Scientist: How does a small helical binder hold a site made mostly of loops, where greasy side chains lie among charged and polar ones? The target is mitochondrial alpha-ketoglutarate-dependent dioxygenase alkB homolog 7.

Target sequence: MAGGGQVVLRTVSQQGWVRGSGAAVLSRLQDAAVVRPGFLSAAEEETLSRELEPELRRRRYEYDHWDAAIHGFRETEKSRWSEASRAILRRVQAAAFGPGQTLLSSVHVLDLEPQGYIKPHVDSIKFCGSTIAGLSLLSPSVMRLVHTQEPGEWLELLLEPGSLYILRGSARYDFSHEILRDEESFFGERRIPRGRRISVICRSLPEGMGPGEPGQPPPAC

Starting 67-residue binder: MIELLKEALKYLDIDPDLSPDEIREKLDQIEEELDKIDANSKETKKKVYKIRQYIMIARAILDQMEQ

The two are predicted to dock like this:
Amino acid sequence: MAGGGQVVLRTVSQQGWVRGSGAAVLSRLQDAAVVRPGFLSAAEEETLSRELEPELRRRRYEYDHWDAAIHGFRETEKSRWSEASRAILRRVQAAAFGPGQTLLSSVHVLDLEPQGYIKPHVDSIKFCGSTIAGLSLLSPSVMRLVHTQEPGEWLELLLEPGSLYILRGSARYDFSHEILRDEESFFGERRIPRGRRISVICRSLPEGMGPGEPGQPPPAC
Amino acid sequence: MIELLKEALKYLDIDPDLSPDEIREKLDQIEEELDKIDANSKETKKKVYKIRQYIMIARAILDQMEQ
């Protein structure tokens, strides 16, 4: 049994990539808001990028998303993948999703231009289950989580290329998440210049049933 | 789970009494039609988004039932 001296989280795996408003929220969300830097090898990053680029290049960047949360983006929902990419996605499933979770059949791919960003939001409870896991490609970015009812509780996640991020449980439901625009892109005092960023986002099947409208934007990247 | 599938199929106007393979064919047909739409209004984009969400949900549930 761990002694009372474990006040600050066992953050070795997250040290340098996750910051928060205090030790309490960091400890509470230790397993709910996770960053795994270097999850992808350089070859795996290239595999995904090469497969995605033709599909993305055919799309124009949009600036007036129907839900107003995403700016400077293009996106696709991709269900068919090469075997090499499917192998990578199975690694994501094994790392982020439990054996009782079913994933949505398509993977959300989001391409943000350097000036693009995502405003704070919580993904639709109707269309997305308890776990969101995303791969970051091309350039670094900062994801900020803010508790929807206690704005003094927040986390910053540094998403370097090749990183896997995981939002589950309280982090997925009780915190908004966003991708900071370039002029706000800092991890603490460290400036993180924005570049073009591709994210590959897997989501679990929603557990609840409800007749409501989809009222929330697509998942952040 | 079965109720969420029924909701998805009702929204998509697919007969829930079809076999899983027949339902998948209907889902594929709808997705192909969506791919042809050049959605250029906020309202159309929202509708396309919602239809795609229900397709993803239905496919995921059908795949789970095969296990």

Colleague: It relies mainly on its third helix, which runs from the target's Trp66 past Phe127 to Leu104 and Leu205. All structures and binding effects here are computed, not measured.

Scientist: The binder's Lys42 rests against the target's Trp66. Could Lys42→Arg cost it some grip?

Colleague: No, the predicted grip stays about as before. Arginine, also long and positive, keeps that contact. The parent sequence, our best so far, is unchanged.

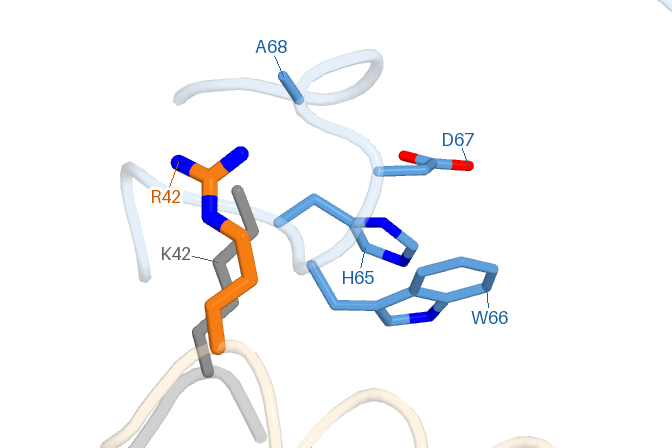
Lys42→Arg beside target His65 and Trp66, with the old side chain gray, the new one orange and target residues blue. Only one of the repeated predictions is pictured each time, with dashes for its possible hydrogen bonds; the text goes by what most predictions agree on, which may be fewer bonds.

Scientist: The binder's Tyr49 also lies on Trp66. How does Tyr49→His compare with the parent sequence?

Colleague: It is predicted to bind more weakly. Histidine still touches Trp66, while the binder's Met56 shifts from target Glu77 to Arg203. The smaller ring may cover tryptophan less well.

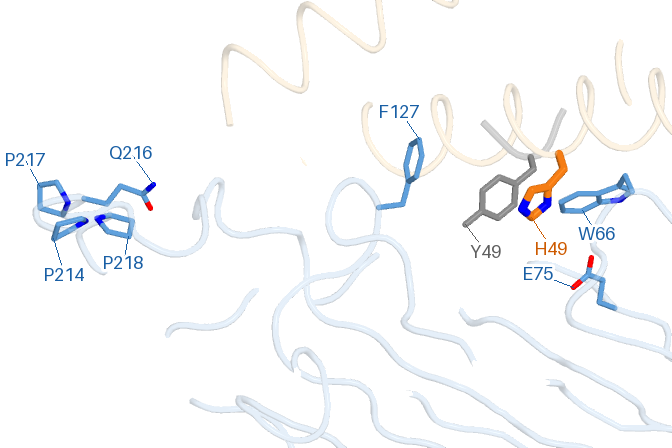
Tyr49→His with target Trp66 and Phe127.

Scientist: Our Met1 touches the target's Leu205. Should the Met1→Val candidate bind worse?

Colleague: No, about the same in the predictions. Valine makes no lasting contact, so this touch from the chain's end probably matters little.

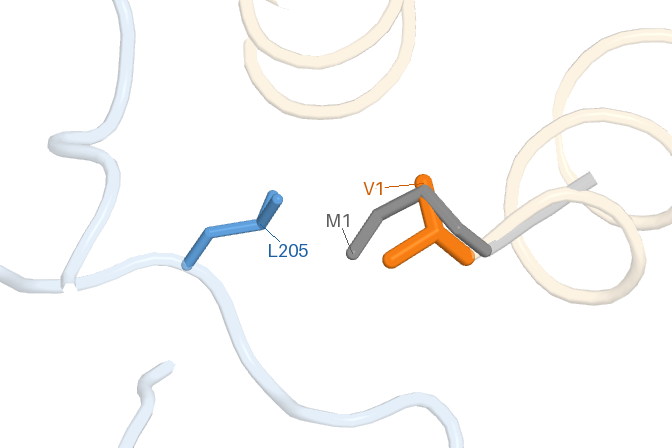
Met1→Val near target Leu205.

Scientist: In the binder, Glu3 has no stable contact, Ile57 sits against target Phe127, Leu205 and Pro206, and Arg59 meets Ser105. Does combining Glu3→Ile, Ile57→Tyr and Arg59→Gln make a poorer binder?

Colleague: Yes, a far poorer one by prediction, with no dependable placement on the target. Tyrosine might crowd the hydrophobic patch, but this candidate cannot apportion the blame.

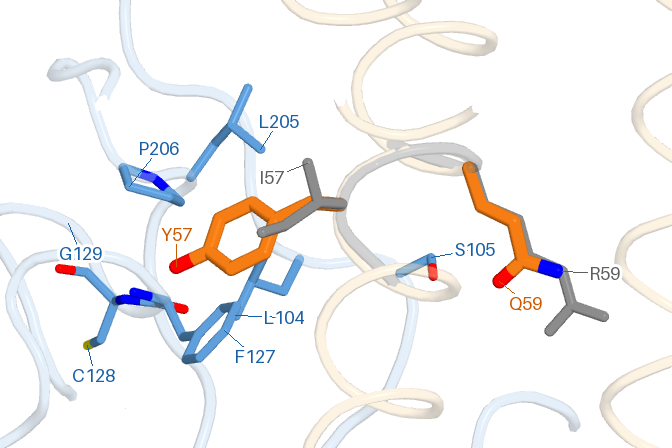
Ile57→Tyr and Arg59→Gln overlaid on the parent's pose, near target Ser105, Phe127, Leu205 and Pro206.

Scientist: Our Lys50 leans on the target's Phe127. Can Lys50→Met be regarded as beneficial?

Colleague: No, it is predicted to be inconsequential. Methionine keeps that contact, though binder Met56 leaves Glu77. An uncharged chain apparently serves about as well as lysine.

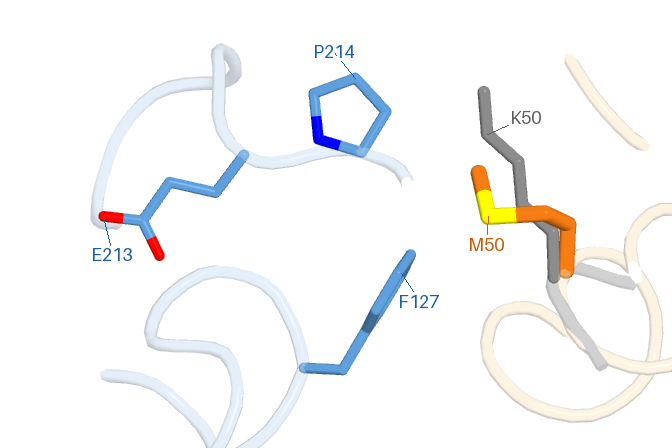
Lys50→Met with target Phe127, Glu213 and Pro214.

Scientist: Could Glu3→Trp, at that binder position without a regular partner, loosen the grip?

Colleague: Yes, the predicted grip loosens greatly, and the binder's placement becomes uncertain. No lost Glu3 contact explains this. Glutamate may help stabilize the start of the first helix.

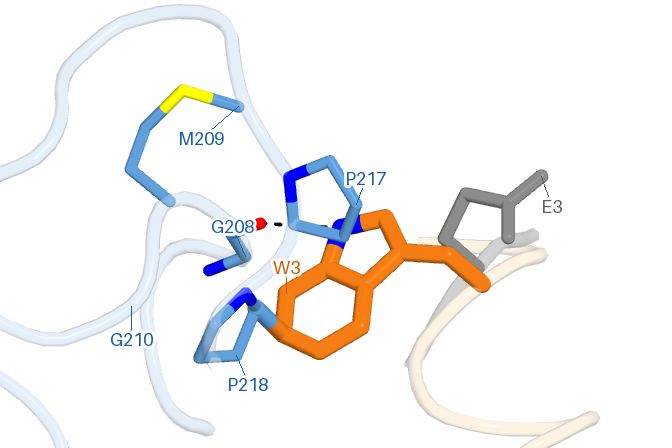
Glu3→Trp near target Gly208, Met209 and Pro217.

Scientist: Back at our Tyr49, against Trp66, how does Tyr49→Gln compare?

Colleague: It is predicted to bind far more weakly, without a reliable pose. Since histidine costs less, a ring seems valuable against the target's tryptophan.

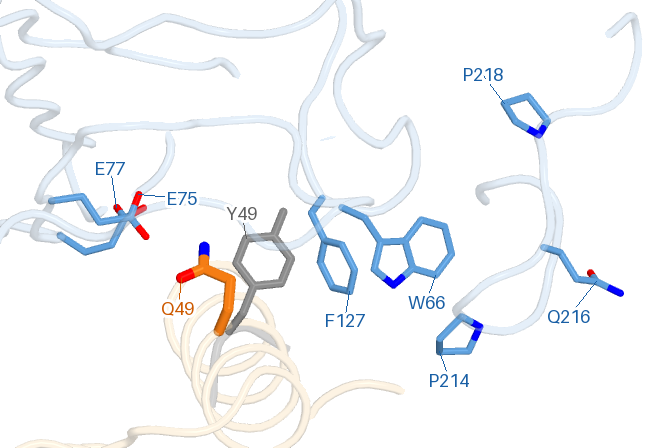
Tyr49→Gln with target Trp66, Glu75 and Phe127.

Scientist: The binder's Tyr54 hydrogen-bonds to target Lys126 and presses against it and Phe127. Should Tyr54→Glu bind worse?

Colleague: Yes, much worse in the predictions, and no convincing arrangement emerges. Glutamate could in principle pair with lysine, but probably cannot replace the ring's broad nonpolar surface.

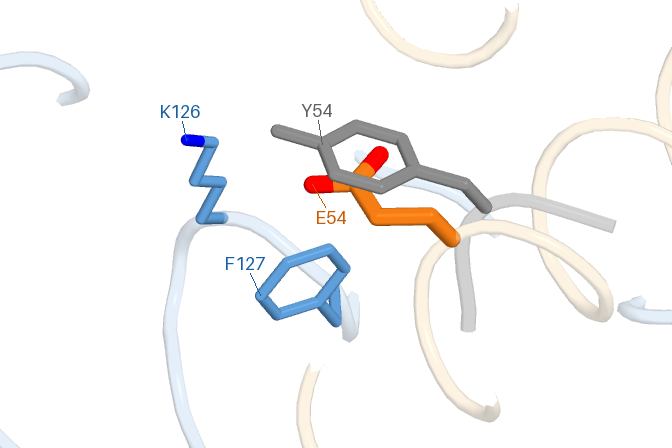
Tyr54→Glu beside target Lys126 and Phe127.

Scientist: Our Glu3 holds nothing steadily. Is Glu3→Ile alone a poorer binder?

Colleague: Yes, it is predicted to be poorer. Isoleucine finds no partner either, so contacts offer no explanation, though both hydrophobic replacements here hurt. The triple mutation fares worse still, suggesting that its changes at 57 or 59 add harm.

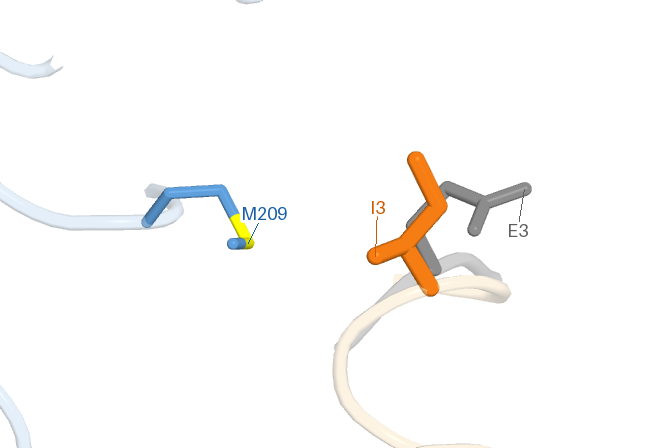
Glu3→Ile near target Met209.

Scientist: Can Lys50→Asp, replacing the binder lysine that meets Phe127, be considered beneficial?

Colleague: Yes, it is predicted to help, and this candidate becomes the parent sequence. Aspartate still touches Phe127, while binder Glu7 loses its salt bridge to target Lys126. The contacts do not explain the gain. Since methionine is neutral in effect, the negative charge or shorter chain may be what counts.

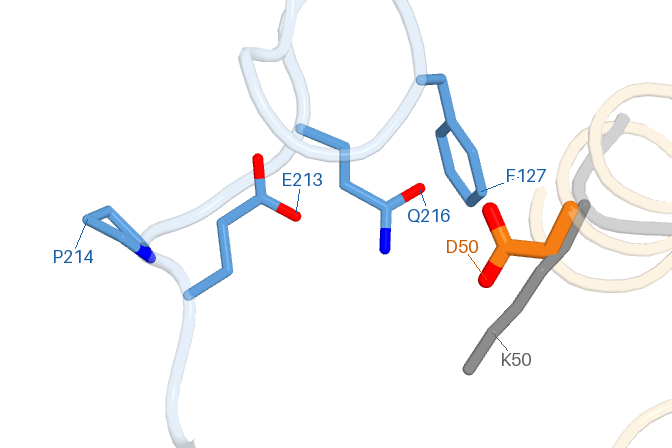
Lys50→Asp with target Phe127, Glu213 and Gln216.

Scientist: Our Lys42 and Lys46 flank Trp66, and Ala60 touches Leu104. Could Lys42→Asn, Lys46→Arg and Ala60→Asp together cost some grip?

Colleague: Yes, the modelled grip loosens. Asn42 only grazes Trp66, while Arg46 stays on it. Asp60 touches Leu104 and hydrogen-bonds to the side chain and backbone of target Ser105. However, binder Tyr54 loses Lys126, and Met56 loses its backbone hydrogen bond to Ser105. A charge beside leucine may be costly, but no mutation is isolated.

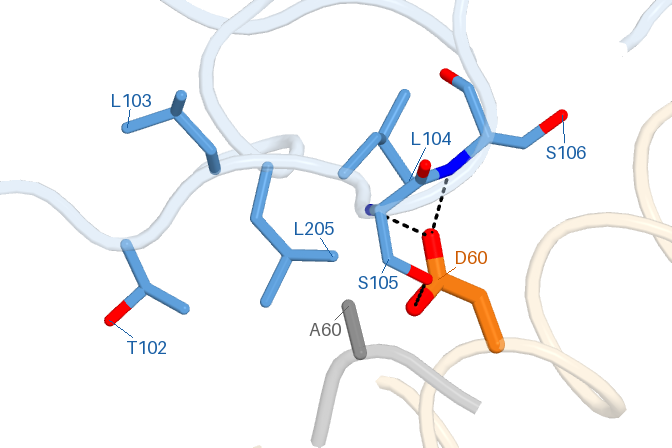
Ala60→Asp among target Leu104, Ser105 and Leu205.

Scientist: The binder's Ile57 spans Phe127, Leu205 and Pro206. How does Ile57→Leu compare?

Colleague: It is predicted to bind more weakly. Leucine keeps Phe127 and Pro206 but misses Leu205. Our Leu4 also loses Leu205, and Tyr49 and Asp50 lose Phe127, although the Glu7 salt bridge returns. The different branching seems to disturb packing in this parent.

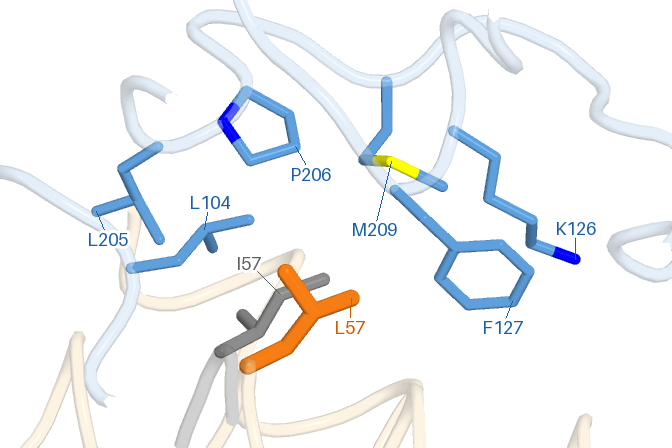
Ile57→Leu with target Phe127, Leu205 and Pro206.

Scientist: Should Ala60→Thr, where our alanine touches Leu104, bind worse?

Colleague: No, it is expected to bind better, and it becomes the parent sequence. Threonine contacts target Leu104 and Leu205 and hydrogen-bonds to Ser105's side chain and backbone. That apparently outweighs binder Met56 losing Glu77 and its own bond to Ser105. A methyl and an uncharged hydroxyl plausibly suit this mixed surface.

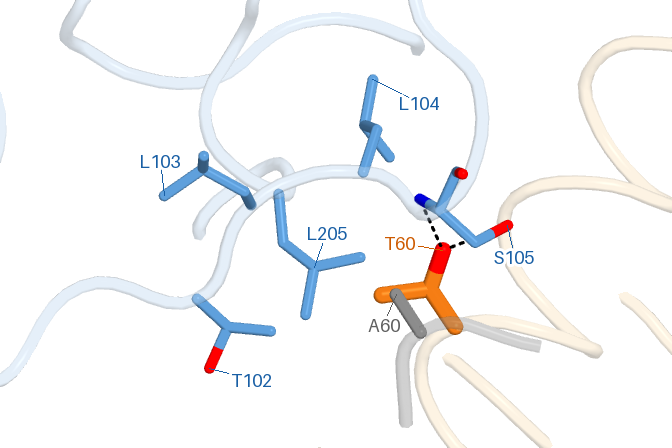
Ala60→Thr among target Leu104, Ser105 and Leu205.

Scientist: Now our Tyr49 touches Trp66 and Phe127, Met56 touches Leu104 and Ser106, and Ile57 touches Phe127, Leu205 and Pro206. Do Tyr49→His, Met56→Ile and Ile57→Leu together make a poorer binder?

Colleague: No, a better one by prediction, and all three enter the parent sequence. His49 keeps only Trp66, Leu57 gives up Leu205, and Ile56 adds target Glu77 to Leu104 and Ser106. Binder Gln64 gains a hydrogen bond to Thr102, while Lys45 leaves Trp66.

His49 and Leu57 each hurt alone in earlier parents. Ile56 may compensate, or Thr60 may now cover Leu205, but no candidate separates these possibilities.

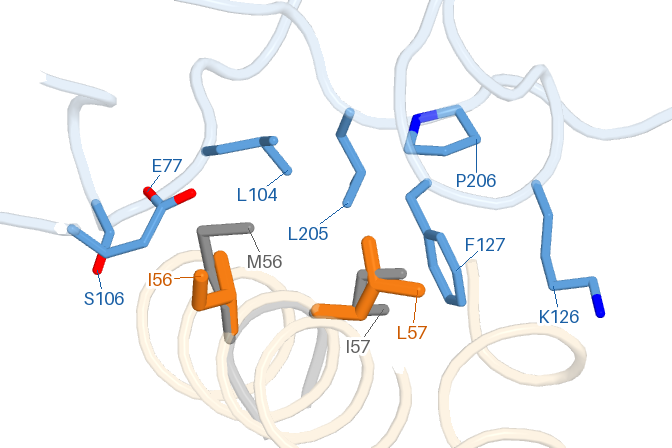
Met56→Ile and Ile57→Leu with target Glu77, Leu104, Ser106 and Phe127.

Scientist: The binder's Glu25 and Lys26 have no lasting target contacts, and Lys42 just brushes His65 and Trp66. Are Glu25→Val, Lys26→Arg and Lys42→Arg beneficial together?

Colleague: No, they are predicted to make little difference and are not kept. Arg42 settles on Trp66, while Val25 and Arg26, on the binder's second helix, form no lasting contact with the target.

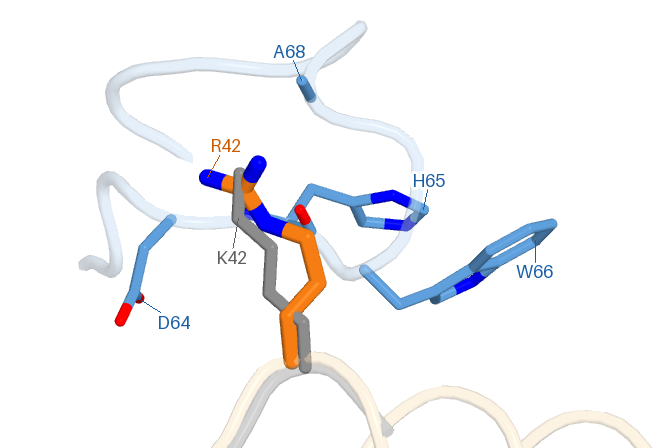
Lys42→Arg near target Asp64, His65 and Trp66.

Scientist: Our Pro20 also lacks a target partner. Could Pro20→Ile cost some grip?

Colleague: No, the predicted grip stays about as before, and the parent sequence stands. Isoleucine likewise makes no contact, probably because it lies too far from the interface.

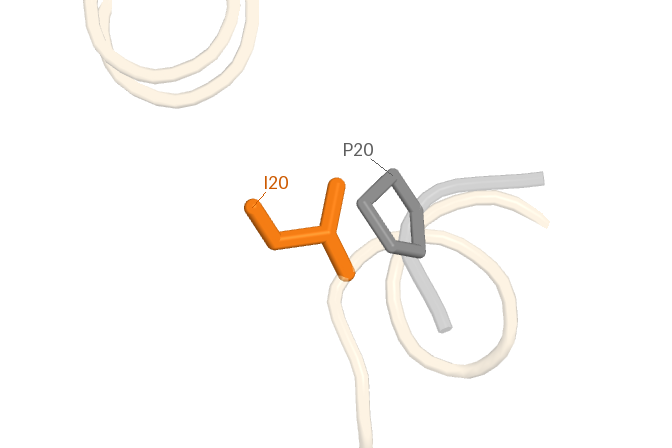
Pro20→Ile, with no target residue close enough to draw.

Scientist: Which design is best overall?

Colleague: The one carrying Tyr49→His, Lys50→Asp, Met56→Ile, Ile57→Leu and Ala60→Thr. It is predicted to bind far better than the starting design, with a confidently modelled interface.

Final sequence: MIELLKEALKYLDIDPDLSPDEIREKLDQIEEELDKIDANSKETKKKVHDIRQYIILARTILDQMEQ

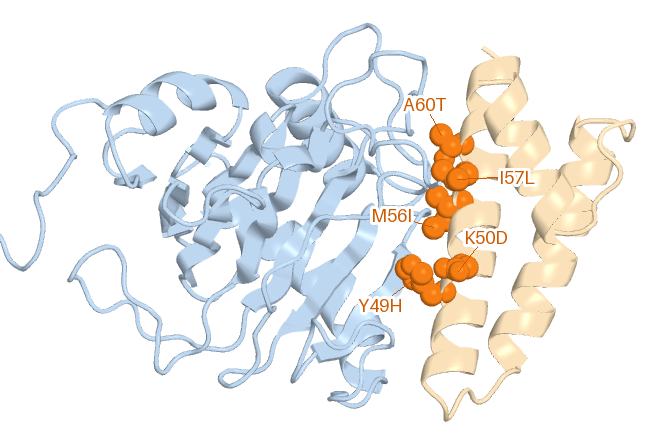
The final complex, with the target pale blue, the binder pale orange and side chains that differ from the start as orange spheres.

Scientist: So what does this target want from a binder?

Colleague: The predictions favor a helix with a ring at 49 against Trp66, tyrosine at 54 and aspartate at 50 against Phe127, and aliphatic side chains at 56 and 57 against Leu104, Phe127 and Pro206. They favor threonine at 60, which joins leucine packing to hydrogen bonds with Ser105. At the edges, binder Lys45 pairs with Glu62 and Asp64, and Gln64 bonds to Thr102, though neither is varied here.

They disfavor glutamine at 49, glutamate at 54 and large hydrophobic replacements for Glu3, while the changes tried at 1, 20, 25 and 26 offer little. His49 and Leu57 are favored only in combination with Ile56, in a parent already carrying Thr60, so those positions are best judged together.